User: The site I am asking about poses an awkward chemical problem. It is a shallow patch where nonpolar side chains from strands and a helix lie side by side, and glutamines and a glutamate are set among them. A binder has to cover the greasy part without stranding polar groups or crowding the surface. The target is the OmpA-like domain-containing protein from a Flavobacteriales bacterium, and the binder is a nanobody of 119 residues. Both are numbered sequentially along the chains shown here.

Target sequence: MKVEQRNGKVYVSLEAELLFPSGSAIVDEKGRELLAQLGMVIAEQQDLEIIIEGHTDSDKLVSPNFPHNNWELSVLRATSVLEIIRDVPGVNPSILTASGRGEFHPVDESDKSRNRRIEVILAPKLDALFDLLED

Starting nanobody sequence: QVQLVESGGGLVQPGGSLRLSCAASGFTILAYNLYWVRQAPGKGPEWLSHMGALSGETKYTDSVKGRFTISRDNAKNTLYLQMNSLKPDDTAVYYCVARNLVNKGLVYWGQGTQVTVSS

Co-folded model of the target and the binder:
Amino acid sequence: MKVEQRNGKVYVSLEAELLFPSGSAIVDEKGRELLAQLGMVIAEQQDLEIIIEGHTDSDKLVSPNFPHNNWELSVLRATSVLEIIRDVPGVNPSILTASGRGEFHPVDESDKSRNRRIEVILAPKLDALFDLLED
Amino acid sequence: QVQLVESGGGLVQPGGSLRLSCAASGFTILAYNLYWVRQAPGKGPEWLSHMGALSGETKYTDSVKGRFTISRDNAKNTLYLQMNSLKPDDTAVYYCVARNLVNKGLVYWGQGTQVTVSS
């Protein structure tokens, strides 16, 4: 798990292997524990939007069954993470967004395991961000 | 109400050990960057150790590296500082400090605990 702060946002990057069995969007027990901790942090915050982004590596997923491709896998994984965070006491579900970005935003072209990830972005709400930028 | 309460200070001989505790209430320490800071008589504050929010990544200043260990127990909502091989120069008031991961202006300080290293 990597935590970075930039431009008034907090980026929590979780490799897929920390959350999911290989090729799965079902979160394992270890992944549930990590996401519960993150949910507790989210529950303490005010005036935030939470964006959960799924990312894959460049290996093409082709399947006759859902998920059929990397786009669908990335969205499904983000949704699974959202559902666990949502269930943490004190998390307001209206601040959560799940999205999939497929394979097109790699962080390390030489290490596919780092590209297979969930990014959880803790961001000020858009209106609050404009207030911060206006001096 | 938000509170940080240090304990475990006292008088110890050179070469001895102490474990400081910092109990937090009113917030979850996992959401905070955590620090140990000391202030010796007549000196400015010295940042000793840091533990990152969520990740738990640790850093130490050179003067304590290898002798002091920062740790956290999320279930007890408590930060620790294990201090080994104590020297007279380690005599100070020790503070725990919590800085919110998201709102960097939100900083809490404990009241401090006295550590005295003397024969």

What holds the two together at the start, and how are changes judged?

Model: Nothing here is measured at the bench: the structures are computed, and each effect is called from a structure prediction model's interface score.

In the starting model, three loops of the nanobody share the work. In CDR1, Thr28 hydrogen-bonds to the target's Glu44 through both its backbone and its side chain, Leu30 covers the target's Gln37 and Val41, and Ala31 sits against Val41. In CDR2, Leu54 reaches the target's Met1, Val3, Leu38 and Val41. In CDR3, Leu101 lies on the target's Val3, Gln5 and Val10 and makes a backbone hydrogen bond to Gln5. Nearby, Val102 touches the target's Gln45 and Leu48, and Lys104 rests on Gln5.

User: Start in CDR3, with the nanobody's Val102. What does the single substitution p.Val102His do?

Model: This candidate is inferior by the score, so the starting design remains the parent. Valine's contacts with the target's Gln45 and Leu48 can no longer be read, because the model does not settle on a reliable placement for the candidate. Histidine is larger and more polar than valine, which probably suits a spot beside Leu48 less well.

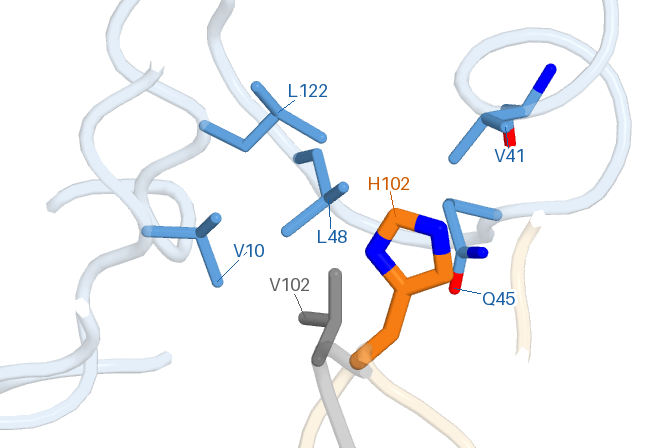
The p.Val102His substitution laid onto the earlier design's pose, with the old side chain in gray, the new one in orange and the target's Val10, Val41, Gln45, Leu48 and Leu122 in blue. Throughout, dashed lines are the polar contacts of just the one model drawn; the discussion ignores those that don't recur across predictions.

User: Now three substitutions at once, one in each loop: p.Thr28Tyr, p.Leu54Val and p.Val102Thr. How does that candidate fare against the same parent?

Model: By the score it is inferior, and the parent is unchanged. Before the change, Thr28 bonds to the target's Glu44, Leu54 spans Met1, Val3, Leu38 and Val41, and Val102 touches Gln45 and Leu48. Afterwards the predicted placement is too uncertain to say which of these survive. The shorter valine at 54 may cover less of the nonpolar patch, but with three changes together the loss cannot be pinned on any one of them.

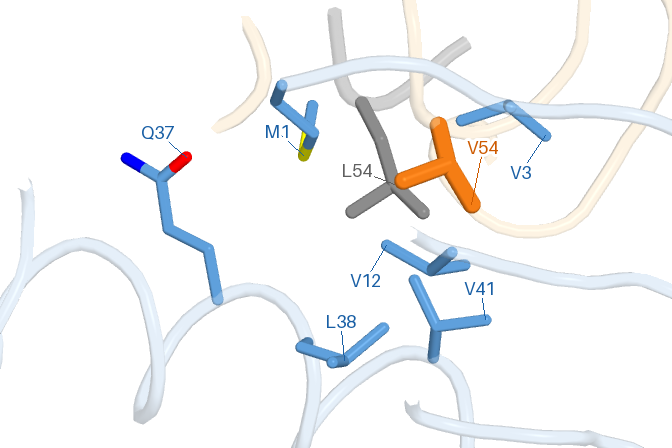
The p.Leu54Val substitution beside the target's Met1, Val3, Val12, Gln37, Leu38 and Val41.

User: Consider the nanobody's Lys104, toward the end of CDR3. What follows from p.Lys104Pro?

Model: The candidate is superior by the score and becomes the new parent, carrying Pro104. The contacts do not explain why: lysine rests on the target's Gln5, while proline only grazes it. What can be inferred is that lysine's long, charged side chain was not needed here.

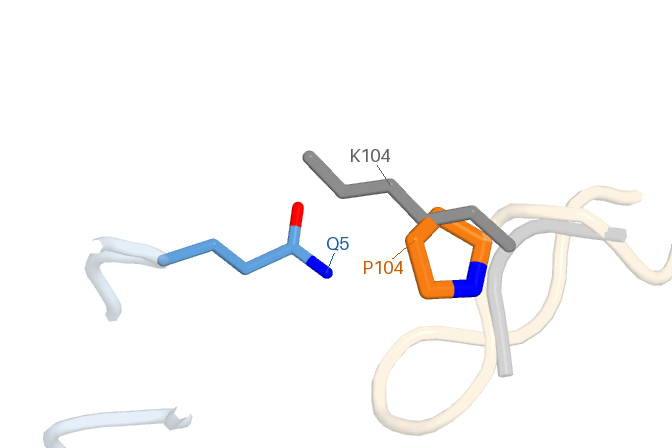
The p.Lys104Pro substitution beside the target's Gln5.

User: With Pro104 in place, take p.Ala53Ile in CDR2 together with p.Leu101Lys and p.Val102Gly in CDR3. What is the result?

Model: It is far inferior by the score, and the Pro104 design stays the parent. There, Ala53 only skims the target's Val3, Leu101 covers Val3 and Val10 while its backbone bonds to Gln5, and Val102 touches Gln45 and Leu48. None of this can be traced in the candidate, whose pose is unreliable. A plausible reason is that lysine brings charge to a nonpolar surface while glycine gives up valine's side chain, though the trio does not show how much each change matters.

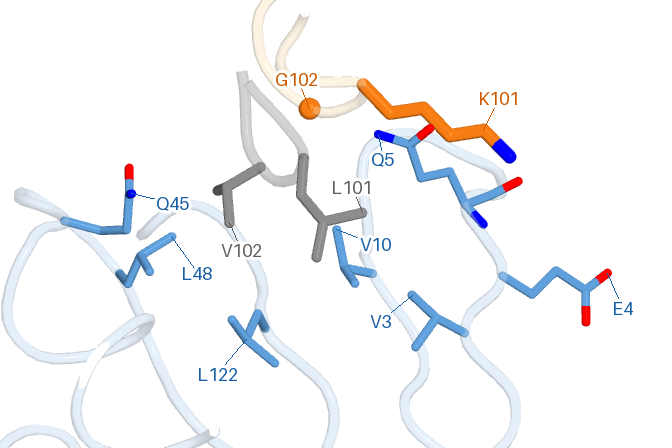
The p.Leu101Lys and p.Val102Gly substitutions laid onto the earlier design's pose, beside the target's Val3, Glu4, Gln5, Val10, Gln45, Leu48 and Leu122.

User: Next comes a subtle one in CDR2, p.Leu54Ile, which keeps the same atoms but moves the branch. Does the shape matter?

Model: Apparently it does: the candidate is inferior by the score, and Leu54 stays in the parent. Leucine contacts the target's Val3, Leu38 and Val41. Isoleucine still meets Val3 and Val41, and it picks up Met1 but loses Leu38. Since the two side chains are equally greasy, the likely cause is shape, with leucine better matched to the helix side of the patch.

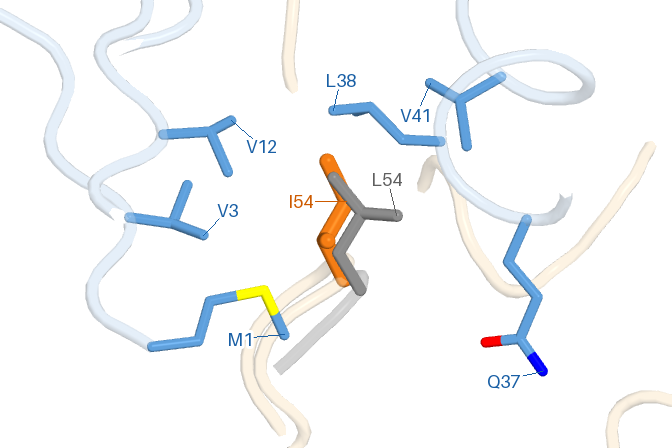
The p.Leu54Ile substitution beside the target's Met1, Val3, Val12, Gln37, Leu38 and Val41.

User: In CDR1, Ala31 is small and nonpolar. What if it grows slightly, through p.Ala31Val?

Model: The score calls this candidate far inferior, so alanine is retained. In the parent, Ala31 sits directly against the target's Val41. With valine there, the model gives no dependable arrangement to read. Polarity hardly changes, so the added bulk is the probable problem: this part of the interface seems to have little spare room.

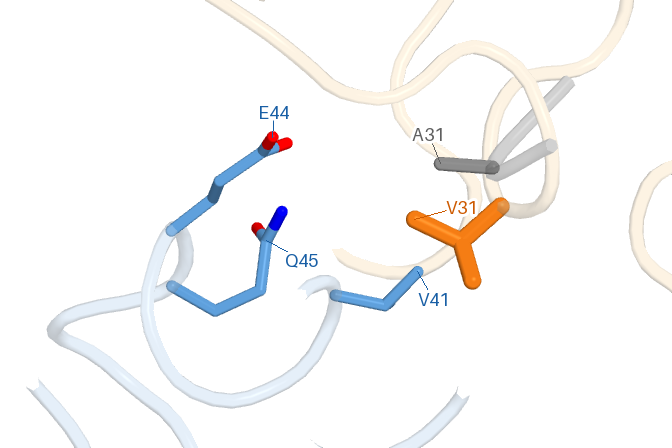
The p.Ala31Val substitution beside the target's Val41, Glu44 and Gln45.

User: Now another group of three: p.Ile29Val in CDR1, p.Ser55Asp in CDR2 and p.Leu106Arg in CDR3. Where does this one land?

Model: It is superior by the score, and all three substitutions join Pro104 in the new parent. The visible change is at position 55. Serine just brushes the target's Met1 and Val3, whereas the aspartate side chain hydrogen-bonds to the backbone of Val3 and also rests against that residue. Positions 29 and 106 have no steady contact with the target before or after. Aspartate's polar, charged group offers a reasonable explanation, but the three changes arrive together, so the gain is not assigned to it alone.

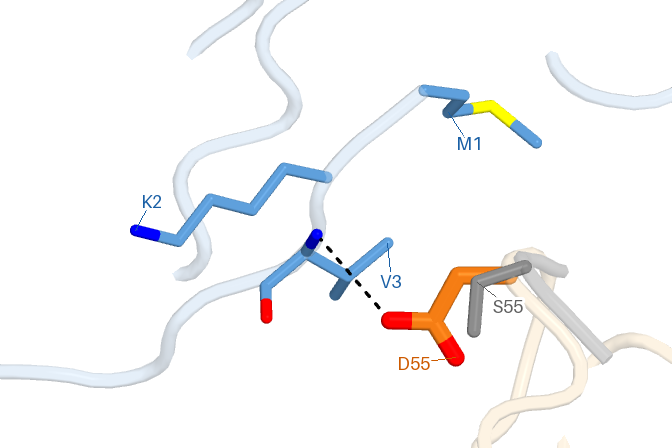
The p.Ser55Asp substitution beside the target's Met1, Lys2 and Val3.

User: On that parent, pair p.Thr28Asp in CDR1 with p.Val102His in CDR3. What happens?

Model: This candidate proves far inferior by the score, and the parent keeps Thr28 and Val102. In the parent, the backbone of Thr28 bonds to the target's Glu44 and Val102 touches Gln45 and Leu48. Neither set of contacts can be confirmed in the candidate. Aspartate places a negative charge near the negative Glu44, which would be expected to repel. Histidine at 102 was already unfavorable by itself in the starting design, so the pair does not reveal how much aspartate contributes.

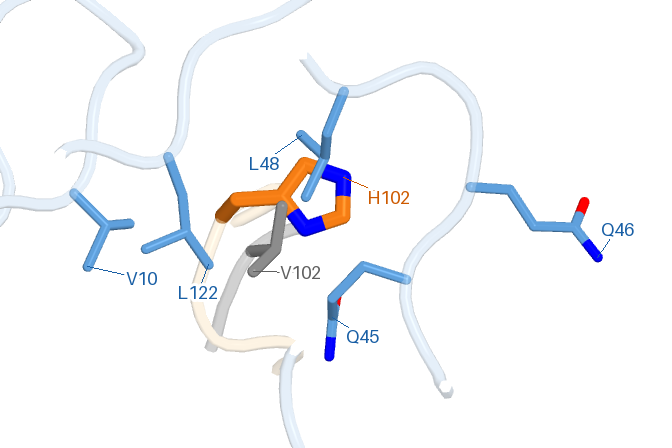
The p.Val102His substitution beside the target's Val10, Gln45, Gln46, Leu48 and Leu122.

User: Try p.Thr28His in CDR1 with p.Asn100Leu and p.Leu101His in CDR3. How does the score call it?

Model: Far inferior, so nothing is carried forward. The parent has the backbone bond from Thr28 to the target's Glu44, a glancing touch of Asn100 on Gln45, and Leu101 lying over Val3, Gln5 and Val10 with its own backbone bond to Gln5. The candidate's binding arrangement is left unresolved. Replacing Leu101 with the more polar histidine probably weakens the match to the two valines, but the group does not separate that effect from the others.

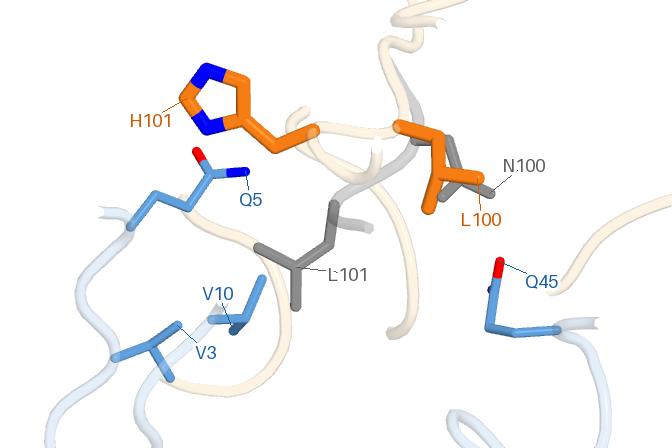
The p.Asn100Leu and p.Leu101His substitutions laid onto the earlier design's pose, beside the target's Val3, Gln5, Val10 and Gln45.

User: Then take position 101 alone, with p.Leu101Lys on the same parent. What does that isolate?

Model: It isolates a large effect: this single substitution is far inferior by the score, and Leu101 remains. Leucine's contacts with the target's Val3, Gln5 and Val10, and the backbone bond to Gln5, cannot be recovered from the uncertain model of the candidate. Lysine's positive charge is a poor match for a surface lined by valines, which likely accounts for the drop.

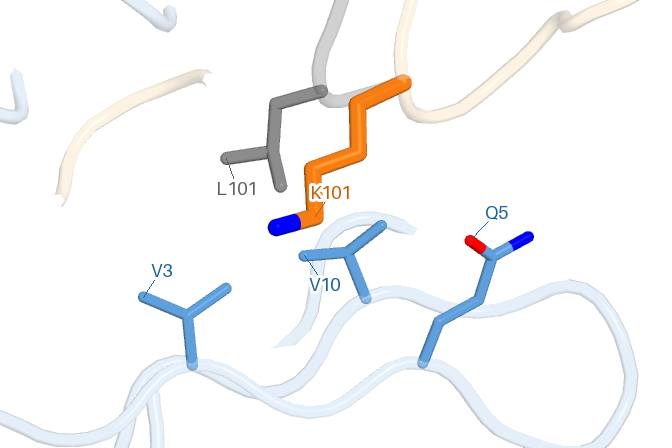
The p.Leu101Lys substitution beside the target's Val3, Gln5 and Val10.

User: Return to CDR1 with p.Thr28Ile, joined by p.Arg99Ile in CDR3. What is the verdict?

Model: The pair is superior by the score, and both isoleucines enter the parent. At position 28 the backbone bond to the target's Glu44 is kept, and the isoleucine side chain now lies against both Met40 and Glu44. Position 99 has no steady target contact with either residue. The larger nonpolar side chain at 28 plausibly helps by covering Met40, although the pair leaves open what the change at 99 adds.

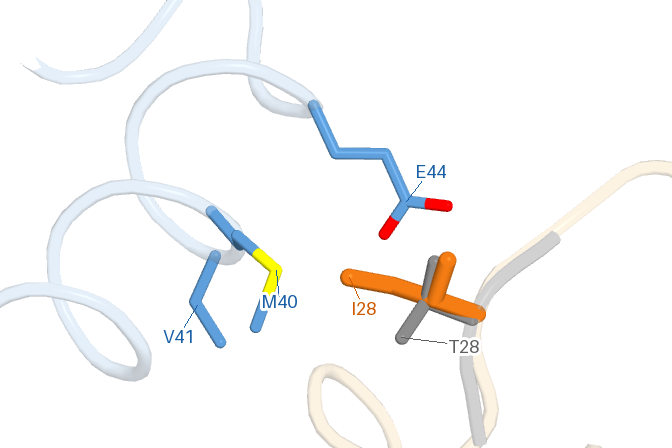
The p.Thr28Ile substitution beside the target's Met40, Val41 and Glu44.

User: With Ile28 now in the parent, what do p.Ile28Ala and p.Asn100Arg do together?

Model: Together they are far inferior by the score, and the parent stands. Ile28 covers the target's Met40 and Glu44 and bonds to Glu44 through its backbone; Ala28 merely grazes Glu44. Position 100 touches Gln45 only lightly, whether it holds asparagine or arginine. Elsewhere, the nanobody's Val102 gains contact with the target's Val10, and Asn103 with Pro124, yet the score still falls. Alanine's smaller side chain probably leaves Met40 uncovered, but arginine's share is unknown.

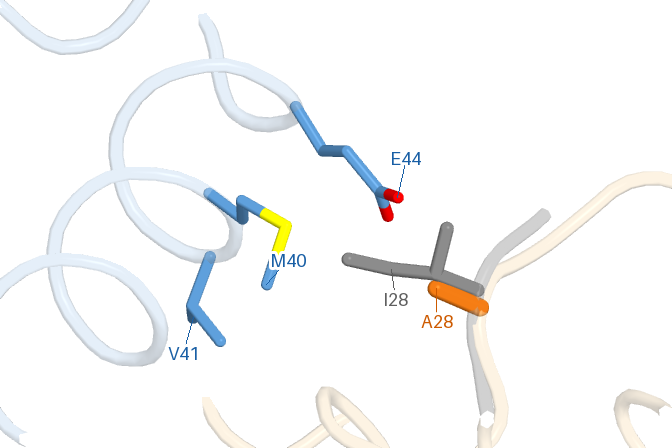
The p.Ile28Ala substitution beside the target's Met40, Val41 and Glu44.

User: What about the arginine that came in at 106? Does p.Arg106Gln change anything?

Model: Practically nothing: the candidate is neither superior nor inferior by the score, and the parent keeps Arg106. Arginine only brushes the target's Gln45, and glutamine makes no steady contact. Losing the positive charge seems to cost little at so slight a contact.

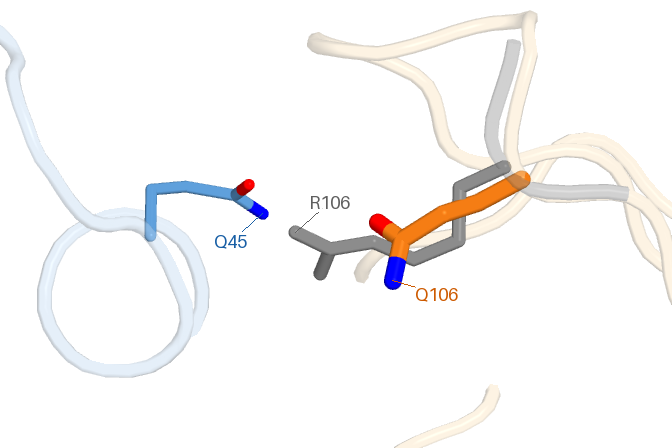
The p.Arg106Gln substitution beside the target's Gln45.

User: Now one substitution in each loop: p.Ile28Gln, p.Asp55Glu and p.Val102Phe. How do they do?

Model: As a set they are far inferior by the score, and none is adopted. The parent has Ile28 on the target's Met40 and Glu44, Asp55 bonded to the backbone of Val3, and Val102 against Gln45 and Leu48. The candidate yields no trustworthy view of those contacts. Glutamine is more polar than isoleucine, glutamate longer than aspartate, and phenylalanine much bulkier than valine. Any of these could hurt, and the set does not tell them apart.

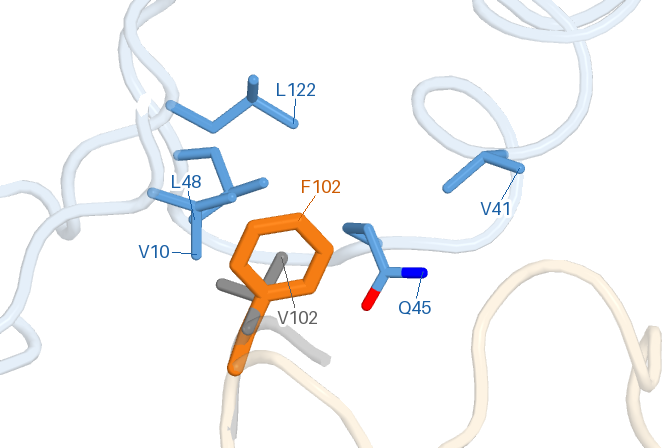
The p.Val102Phe substitution beside the target's Val10, Val41, Gln45, Leu48 and Leu122.

User: Finally for CDR2, what does p.Asp55Gly do by itself?

Model: Alone, it makes the candidate far inferior by the score, so Asp55 stays. The aspartate side chain hydrogen-bonds to the backbone of the target's Val3 and rests against it. Glycine has no side chain to do either, which is the likely reason for the fall, though the candidate's own pose is too unsure to inspect.

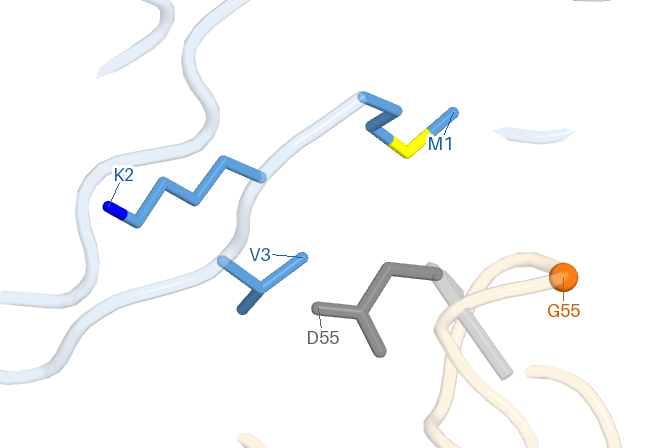
The p.Asp55Gly substitution beside the target's Met1, Lys2 and Val3.

User: Which design stands as the best, then, and how does it compare with the start?

Model: It is the parent that carries p.Thr28Ile, p.Ile29Val, p.Ser55Asp, p.Arg99Ile, p.Lys104Pro and p.Leu106Arg. By the score it is far superior to the starting design, though the model is only moderately confident in its interface, and whether it really binds is unknown.

Best nanobody sequence: QVQLVESGGGLVQPGGSLRLSCAASGFIVLAYNLYWVRQAPGKGPEWLSHMGALDGETKYTDSVKGRFTISRDNAKNTLYLQMNSLKPDDTAVYYCVAINLVNPGRVYWGQGTQVTVSS

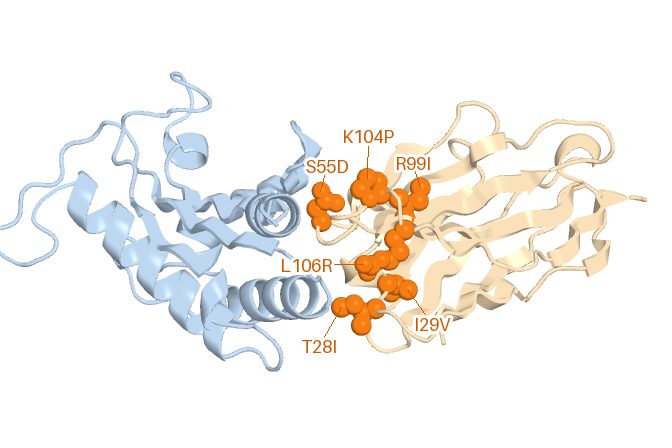
The whole final complex, with the target in pale blue, the nanobody in pale orange and the side chains that differ from the start as orange spheres.

User: What does this target want from a binder?

Model: The predictions favor a nonpolar core with a few well-placed polar contacts around it. Leu101 is central: it covers the target's Val3 and Val10, and lysine there is strongly disfavored even as the only change. Leu54 serves the patch formed by Val3, Leu38 and Val41, where even isoleucine is a step down. Beside them, Val102 meets Gln45 and Leu48. Histidine is unfavorable there on its own, while threonine, glycine and phenylalanine appear only in losing groups, so a modest nonpolar side chain is the safest reading.

Against the target's Val41, position 31 favors something as small as alanine, since valine alone is costly. Leu30 covers Gln37 and Val41 throughout, but it is never varied, so its importance is untested.

At the edges, position 55 favors aspartate, whose side chain bonds to the backbone of Val3; removing it is clearly harmful, and the longer glutamate appears only in a losing group. Position 28 favors isoleucine, which reaches Met40 while its backbone bonds to Glu44. That preference is less certain, because every substitution tried there came with others.

Proline is preferred to lysine at 104 for reasons the contacts do not show, and position 106 accepts arginine or glutamine equally. What the predictions advise against is charge over the valines, extra bulk against Val41, and the loss of the side chain that bonds to Val3.